The target is an amino acid ABC transporter substrate-binding protein (PAAT family) from Brucellaceae.

Target sequence: MRNSSVRTSFRQMLKSAPTTIFAGMFLLASGMASAQSASPYLAGDDQKPAKPDISQRSQIRFLTGTDFAPFNSLTPQGRLSGYNIDLIRAICQELSIASRCQIEARPWDELLPALRNNETDALVAGLMPDREKRVTLSFTRAYFSLPARFVAVKTEQSSPASFSPDGKNVGVLADTAHEALLKTYFPKAKITPYNNSELLYKGLQDGKVQLIFGDAMSLSLRMNPASASDNSNGACCHFVGGAYPAPEFLGQGMAIALRKQDADLRLAFNNALTALERKGVLDDLYLRYFPVGFY

Starting minibinder: MSFDFDRDDRDEDAREDMEEIYRELMELFSEVFEALRRGPVNYDTFREFFRRLLRLYRRAARNGGHNIELFELFHQFFQILYELIQELR

In silico complex, binder last:
């Protein structure tokens, strides 16, 4: 009985997309050859870059923000906590430099000047790379991103069956990457741009649009019952459709910002991030701070 | 020696990676199904399924976001894992 709802959902997924899954299952019959298909020359053909040498750095100073929960914030006791703090600690452990790492926090508007003025070495504060920032800074690979999602009002007919935004009115924040994504990948949607998230959510609640589209975290905050009045439709709404990454519109995600001349740090941090991803540490951090339901 | 040649190799590599992703996704699907047949799963088993699914999602995302049907399939899988974690509480 405890797994009954999960087994029902599992069976519904099998029924709703049998052709694609069954076609893939026909290809599994040749699985015996997989034990022999390991290619040692591909592993030997990968010339690994020289391991970066940061041994000459007696101190590595990290800087983060004070007010960006759940990534980085101050507790009432004045301690730094959050996803970004745990990430810094994991990077420093992976690189065996924990005794050299220091973490400090400042207000948002002081972070970039401090990096440029050599008052810190690395910003881990939720910065998104862009063309303008890359003029004076470098960035690691992305360490965190969230998908774009559609949200609909719950009804009795809210079936997990086929989903399509085609021909439907879809609200989106005006002049954003999400609007561009929606126009490009869902060209048959009837797009209604809104000037702010309050109007966007109200448009969905009032039935002016059938769907809204945006960042999974931002939309989830609006669907949280704790943020709604007693008579609101706060529990009214749910994600529909897939979790769309679209890096060509949304970027790769948050990255660590560095001075351009500190290429040794960028390479070291990239190597650490890659190793932490491979070991599942980044996924454990995700589960500590974020719900599975954003995907 | 042209940029088109290098681009064609990357496109073929992306297609091969997507085929591998589909195979690994079907393997994960089978493992989740078998685990549910044996009984309730514990948190460590849930966490391993989630990590594998999220890594496949990220690999697929690196090849581009345009395969809408694939990311809807990923969401159906994530929904199953969401229901599993609700039952563990």
């Amino acid at each position: 009985m405890r797994n009954s709802s999960v087994r029902t959902s599992f069976r519904q997924m099998l029924k709703s997309a049998p052709t694609t899954i069954f076609a893939g299952m026909f290809l599994l019959a040749s699985g015996m050859a997989s034990a022999q298909s390991a290619s040692p020359y591909l592993a030997g053909d990968d010339q690994k870059p020289a391991k970066p040498d940061i041994s000459q750095r007696s101190q590595i100073r990290f800087l983060t923000g004070t007010d960006f929960a759940p990534f980085n914030s101050l507790t009432p006791q004045g301690r730094l906590s959050g996803y970004n703090i745990d990430l810094i600690r994991a990077i420093c452990q992976e690189l065996s430099i924990a005794s050299r790492c220091q973490i400090e926090a400042r207000p948002w508007d002081e972070l970039l000047p401090a990096l440029r003025n050599n008052e810190t070495d690395a910003l881990v504060a939720g910065l998104m790379p862009d063309r303008e920032k890359r003029v004076t800074l470098s960035f690691t690979r992305a360490y965190f991103s969230l998908p774009a999602r559609f949200v609909a009002v719950k009804t009795e007919q809210s079936s997990p069956a086929s989903f399509s935004p085609d021909g439907k009115n879809v609200g989106v924040l005006a002049d954003t990457a999400h609007e561009a994504l929606l126009k490009t990948y869902f060209p048959k949607a009837k797009i209604t741009p809104y000037n702010n998230s309050e109007l966007l959510y109200k448009g969905l609640q009032d039935g002016k649009v059938q769907l809204i589209f945006g960042d999974a975290m931002s939309l989830s905050l609006r669907m949280n019952p704790a943020s709604a009045s007693d008579n609101s439709n706060g529990a009214c709404c749910h994600f529909v459709g897939g979790a769309y990454p679209a890096p060509e519109f949304l970027g790769q995600g948050m990255a660590i910002a560095l001075r351009k001349q500190d290429a040794d740090l960028r390479l070291a941090f990239n190597n650490a991030l890659t190793a932490l991803e491979r070991k599942g540490v980044l996924d454990d951090l995700y589960l500590r701070y974020f719900p599975v339901g954003f995907y | 020696m042209s940029f088109d040649f290098d681009r064609d190799d990357r496109d073929e590599d992306a297609r091969e990676d997507m085929e591998e992703i589909y195979r690994e996704l079907m393997e994960l699907f089978s493992e989740v199904f078998e685990a549910l047949r044996r009984g309730p799963v514990n948190y460590d088993t849930f966490r391993e399924f989630f990590r594998r699914l999220l890594r496949l999602y990220r690999r697929a995302a690196r090849n581009g976001g345009h395969n809408i049907e694939l990311f809807e399939l990923f969401h159906q899988f994530f929904q199953i894992l969401y229901e599993l974690i609700q039952e563990l509480r």

Every structure and outcome below is a computed prediction, and none has been checked by experiment.

## Candidate 1

With the starting binder as the reference, what follows from leucine in place of Val41 and isoleucine in place of Glu83? Val41 grazes the target's Asn3, and Glu83 hydrogen-bonds to its Ser9.

Result: The predicted effect is negative. Leu41 finds no lasting partner, Ile83 cannot hydrogen-bond to Ser9, and the binder shifts. Its Phe29 and Phe33 leave the target's Phe10, a loss of hydrophobic packing that may explain the decline.

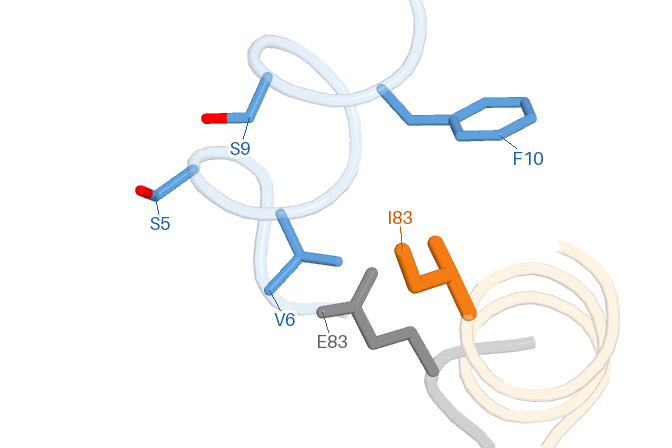
Isoleucine (orange, new) in place of Glu83 (gray, old), with target Val6, Ser9 and Phe10 (blue). The close-ups each come from a single predicted structure, whose polar contacts are dashed; a bond that most other predictions lack is treated as absent in the text.

## Candidate 2

How does the binder fare with glutamate in place of Arg37 and leucine in place of Phe77? Arg37 brushes the target's Arg7, while Phe77 rests against its Met13.

Result: It scores below the reference. Glu37 forms a salt bridge with target Arg11, but the smaller Leu77 loses Met13. The binder also loosens at target Tyr244 and Tyr295, perhaps outweighing the new charge pair.

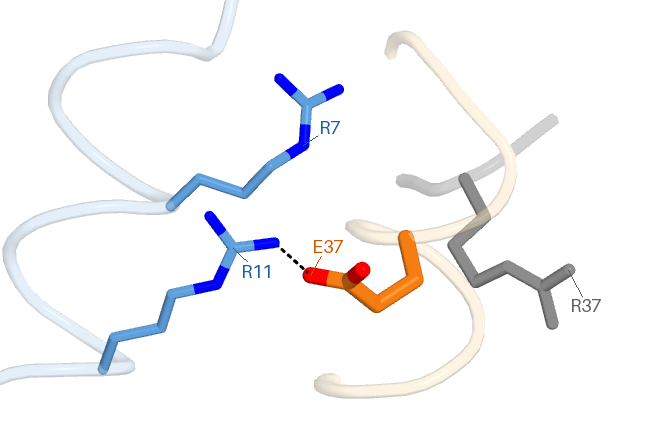
Glutamate in place of Arg37, with target Arg7 and Arg11.

## Candidate 3

What about tyrosine in place of Phe29 and phenylalanine in place of Leu84? Phe29 lies against the target's Phe10, Met13 and Leu14, and Leu84 against its Val6.

Result: The calculation disfavors the pair. Both residues keep their partners, with Tyr29 adding target Met25 and Phe84 adding target Asn3, so the contacts do not explain the drop.

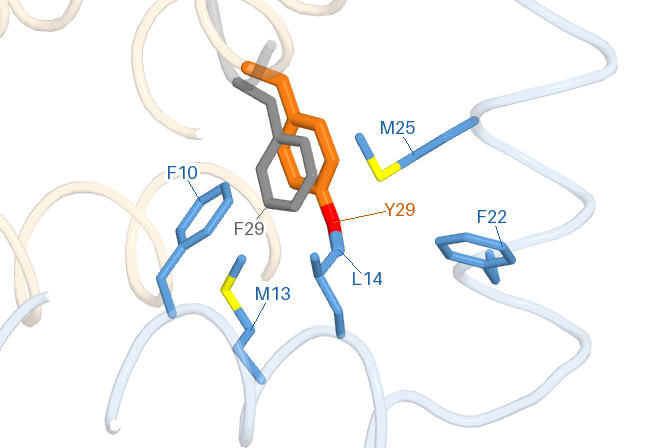
Tyrosine in place of Phe29, with target Phe10, Met13, Leu14 and Met25.

## Candidate 4

What happens with proline in place of Leu36 and tyrosine in place of Ala61? Leu36 touches the target's Val6 and makes a backbone hydrogen bond with its Arg7. Ala61 sits against target Pro245.

Result: Predicted affinity decreases sharply, and no reliable binding arrangement emerges. Proline may disrupt the binder's first helix, or tyrosine may be too large for the space beside Pro245.

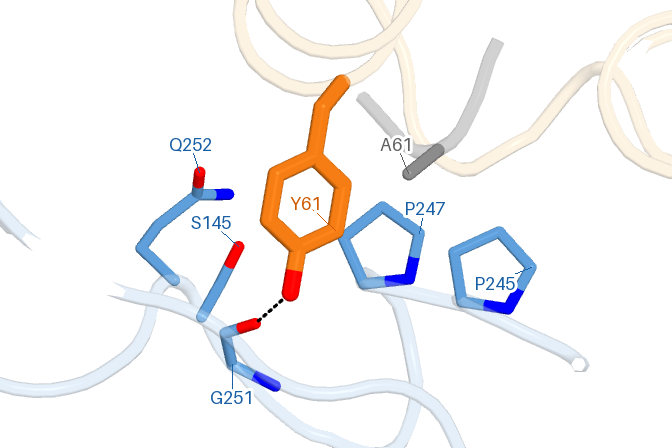
Tyrosine in place of Ala61, with target Pro245, Pro247 and Gln252.

## Candidate 5

What is the effect of methionine in place of Phe33 and aspartate in place of His66? Phe33 meets the target's Phe10, and His66, in a binder loop, meets its Tyr185.

Result: This candidate underperforms in silico. Both contacts survive, though others to target Val6 and Arg278 disappear. Methionine gives up an aromatic pairing, and aspartate brings charge against an aromatic ring; either could be costly.

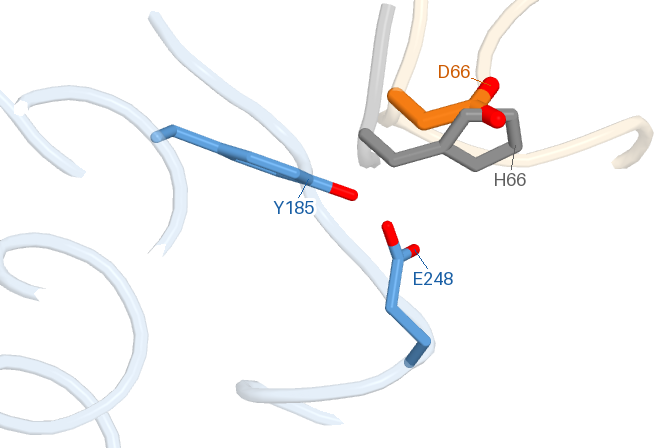
Aspartate in place of His66, with target Tyr185 and Glu248.

## Candidate 6

How do tyrosine in place of Phe50 and methionine in place of Glu83 compare with the reference? Phe50 contacts the target's Tyr286, Leu287 and Val292, and Glu83 bonds to its Ser9.

Result: The pair scores below it. Tyr50 loses Val292, and Met83 trades the hydrogen bond for contact with target Met13. Both nonpolar replacements at 83 accompany declines, hinting that the polar contact helps, though neither is tested alone.

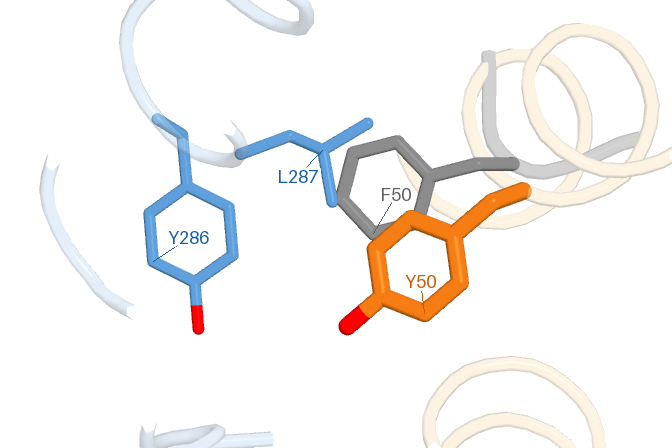
Tyrosine in place of Phe50, the old binder overlaid on the new pose, with target Tyr286 and Leu287.

## Candidate 7

What comes of isoleucine in place of Gly65 and aspartate in place of Glu72? Gly65, in the binder's loop, skims the target's Tyr185 and Pro245 through Glu248. Glu72 touches target Gly242 and Tyr244, hydrogen-bonding to the latter.

Result: Predicted affinity decreases. Ile65 packs against Tyr185 and Tyr244, and Asp72 keeps the hydrogen bond. However, the binder moves, and its His66 loses Tyr185, possibly because isoleucine crowds a loop suited to flexible glycine.

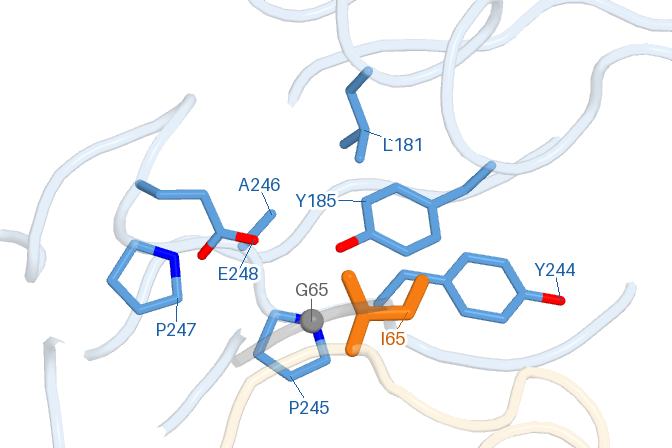
Isoleucine in place of Gly65, with target Tyr185, Tyr244 and Pro245.

## Candidate 8

How does the calculation treat glutamine in place of Arg58 and methionine in place of Arg62? These second-helix arginines form salt bridges with the target's Asp283 and Glu277, respectively, and Arg62 also lies near its like-charged Arg141.

Result: The edits are disfavored. Both neutral replacements make only glancing contact. Losing the salt bridges probably costs more than relieving the repulsion gains.

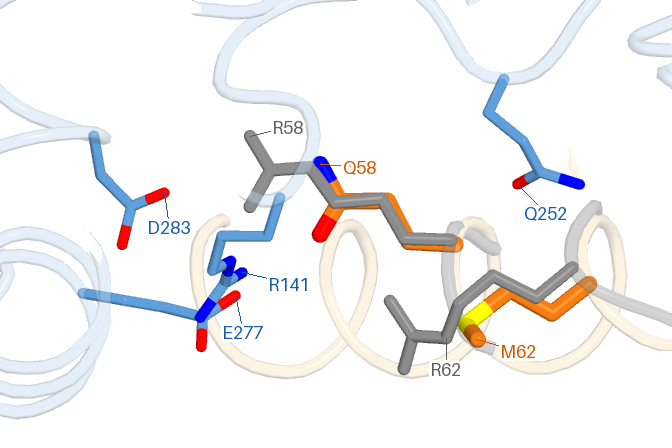
Glutamine in place of Arg58 and methionine in place of Arg62, with target Arg141, Glu277 and Asp283.

## Candidate 9

What results from leucine in place of Phe29 and proline in place of Arg62? Phe29 covers the target's Phe10, Met13 and Leu14, while Arg62 pairs with its Glu277.

Result: The predicted effect is strongly negative. Leu29 no longer reaches Leu14, and Pro62 has no stable contact. Proline removes a salt bridge and may distort the second helix, which could explain why binder Ile68, nearby, loses target Tyr185.

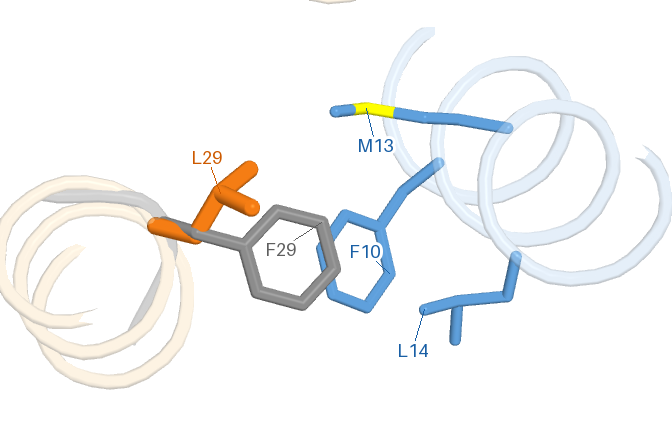
Leucine in place of Phe29, with target Phe10, Met13 and Leu14.

## Candidate 10

What happens with leucine in place of His66 and serine in place of His75? His66 touches the target's Tyr185. His75, in the third helix, packs against target Gly242 and Tyr295 and hydrogen-bonds to Arg149 and the Tyr295 backbone.

Result: This candidate outperforms the reference in silico and replaces it, carrying both edits forward. The binder shifts, and Leu66 nestles against target Tyr185, Tyr244 and Pro245, a ring-lined patch that plausibly suits leucine better than histidine or aspartate. The small Ser75 stays against Gly242 and hydrogen-bonds to the backbone of target Ala243. Either edit could account for the gain.

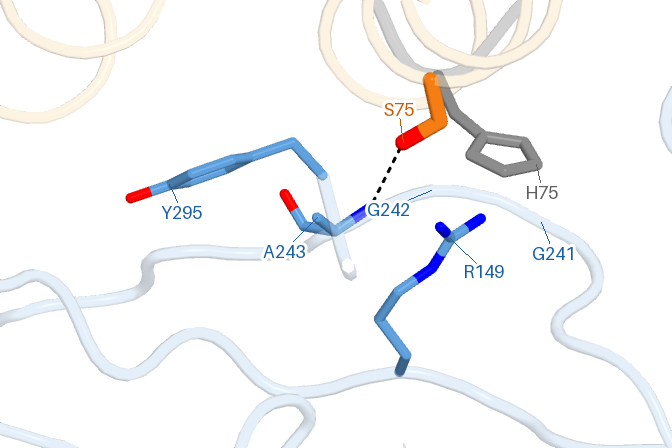
Serine in place of His75, with target Arg149, Gly242, Ala243 and Tyr295.

## Candidate 11

What about alanine in place of Gln76 and glycine in place of Phe77? In the current reference, Gln76 contacts the target's Met13 and hydrogen-bonds to its Ser16, while Phe77 just reaches Met13.

Result: The pair scores far below the reference, leaving the binder's position uncertain. Alanine's side chain cannot make the hydrogen bond, and glycine may destabilize the third helix.

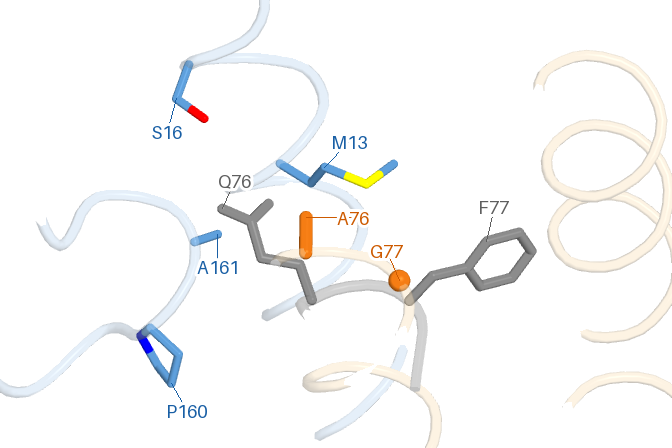
Alanine in place of Gln76 and glycine in place of Phe77, with target Met13 and Ser16.

## Candidate 12

What follows from leucine in place of Tyr57 and isoleucine in place of Gln76? Tyr57 lies against the target's Ala243 and Tyr295 and hydrogen-bonds to the Ala243 backbone. Gln76 engages target Met13 and Ser16.

Result: The calculation strongly disfavors these edits and yields no dependable complex. Both remove hydrogen-bonding groups, a plausible cause. Gln76 is replaced in two steep declines, but never alone.

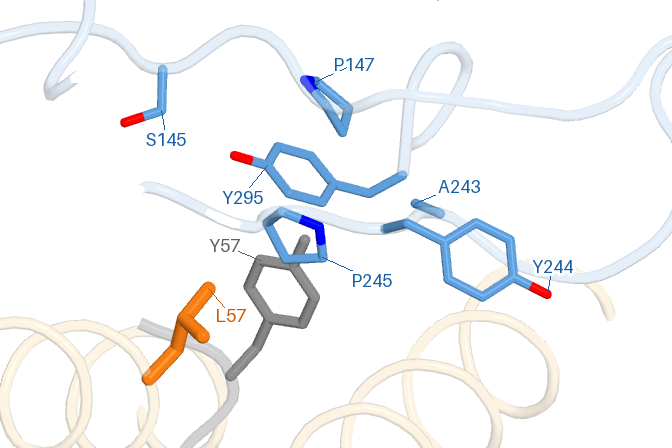
Leucine in place of Tyr57, with target Ala243, Pro245 and Tyr295.

## Candidate 13

How do tyrosine in place of Leu54 and serine in place of Tyr82 fare? Leu54 fits against the target's Asp283 and Tyr295, and Tyr82 against its Gly293.

Result: Predicted affinity decreases greatly, and the binder cannot be placed with confidence. A rigid ring may overfill the space at 54, while tiny serine may leave a gap at 82.

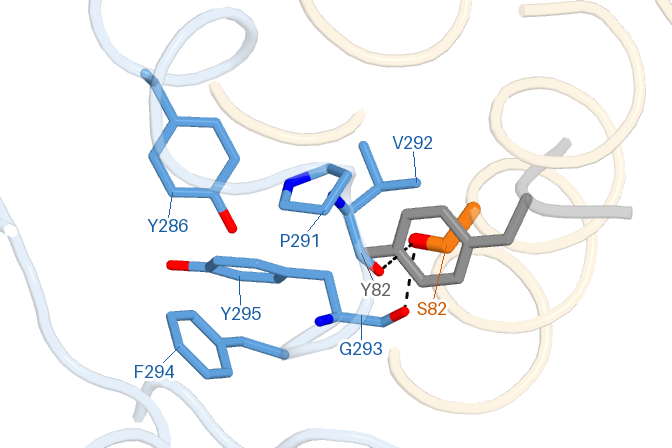
Serine in place of Tyr82, with target Tyr286, Gly293 and Tyr295.

## Candidate 14

What is the effect of tryptophan in place of Phe29 and arginine in place of Glu87? Phe29 now touches the target's Phe10, Met13, Leu14 and Met25, and Glu87 touches its Arg2.

Result: The predicted effect is neutral, and the reference stays. Neither new residue holds a consistent contact, suggesting that these interactions are dispensable here and cautioning against blaming position 29 for earlier declines.

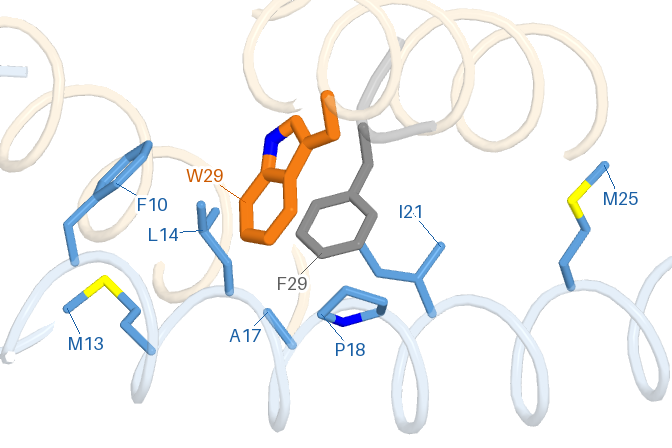
Tryptophan in place of Phe29, with target Phe10, Met13, Leu14 and Met25.

## Candidate 15

What comes of glutamate in place of Asp4 and methionine in place of Leu54? Asp4, in a binder loop, has no regular target contact. Leu54 sits against the target's Asp283 and Tyr295.

Result: Predicted affinity increases, and both edits enter the new reference. Glu4 remains unengaged, and Met54 keeps both partners. As the binder shifts, its Arg47 takes over a hydrogen bond to the target's Lys279 backbone from its Arg51, and its Tyr82 gains one to target Tyr286. Flexible methionine may fit better than leucine or tyrosine, although its contribution is not isolated.

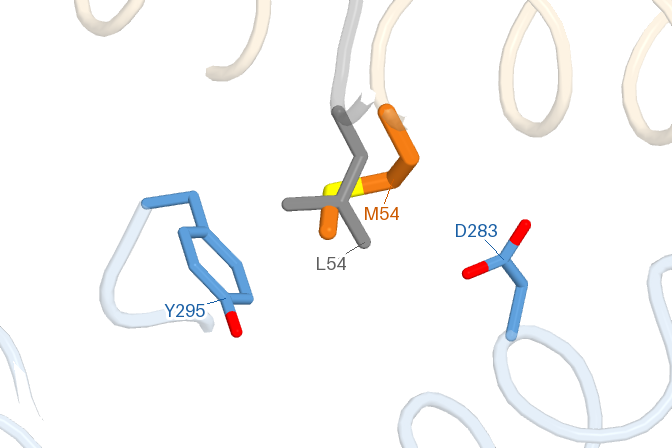
Methionine in place of Leu54, with target Asp283 and Tyr295.

## Candidate 16

How do glutamine in place of Tyr82 and leucine in place of Ile85 compare? Tyr82 touches the target's Gly293 and hydrogen-bonds to its Tyr286 and Tyr295 backbone. Ile85 grazes target Leu287.

Result: The pair scores level with the reference and is not retained. Leu85 still grazes Leu287, and Gln82 hydrogen-bonds to the backbone of target Pro291. A long polar side chain may substitute for tyrosine where serine would fall short.

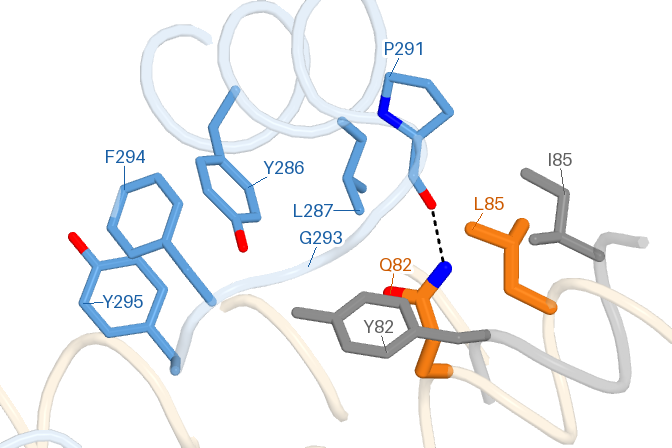
Glutamine in place of Tyr82 and leucine in place of Ile85, with target Tyr286, Leu287 and Pro291.

## Candidate 17

What happens with glutamate in place of Asp8 and asparagine in place of Glu72? Asp8 has no steady partner. Glu72 lies along the target's Gly241, Gly242 and Tyr244, hydrogen-bonding to Tyr244.

Result: Predicted affinity is essentially unchanged, so the reference stands. Glu8 remains unengaged, while Asn72 preserves the Tyr244 bond and adds one to the Gly242 backbone. Negative charge seems unnecessary at 72.

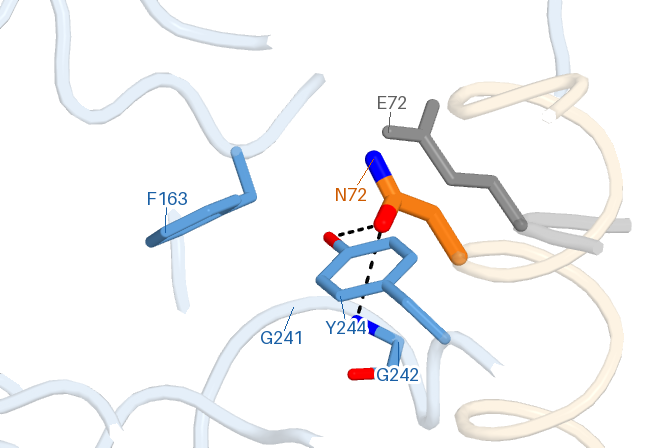
Asparagine in place of Glu72, with target Gly241, Gly242 and Tyr244.

## The final design

Candidate 15 is the best design, scoring far above the start with a confidently predicted interface. It carries Glu4, Met54, Leu66 and Ser75.

Final minibinder: MSFEFDRDDRDEDAREDMEEIYRELMELFSEVFEALRRGPVNYDTFREFFRRLMRLYRRAARNGGLNIELFELFSQFFQILYELIQELR

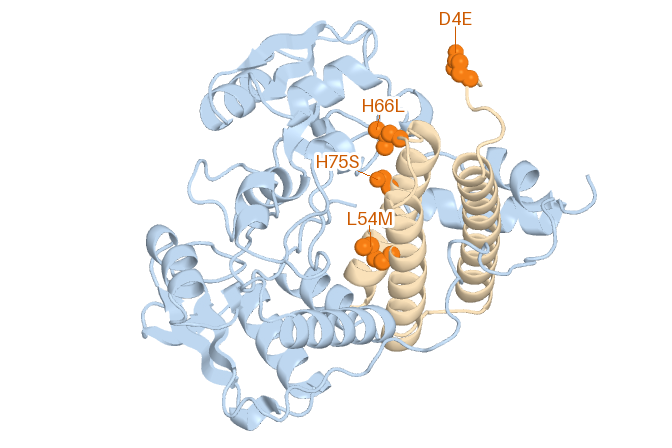
The final complex, with the target pale blue, the binder pale orange and the changed side chains as orange spheres.

Because every candidate pairs edits, preferences at single positions remain inferences. The predictions favor nonpolar binder residues against the target's rings: Leu66 and Ile68 at Tyr185, Phe71 and a small Ala61 at Pro245, Phe50 at Tyr286 and Leu287, and flexible Met54 with Phe78 at Tyr295. The binder's Phe29 and Phe33 cover target Phe10, though the contact at 29 appears expendable.

Among polar contacts, the predictions favor binder Tyr57 and a small Ser75 bonding to the target's Ala243 backbone, glutamate or asparagine at 72 facing target Tyr244, and a long polar residue at 82. The binder's Arg47 and Arg58 complement the target's acidic Asp284, Glu277 and Asp283.

The calculations argue against proline or glycine within the binder's helices, bulky rings at 54 or 61, a large residue at 65, nonpolar replacements for Gln76 or Glu83, and removing the positive charges at 58 and 62.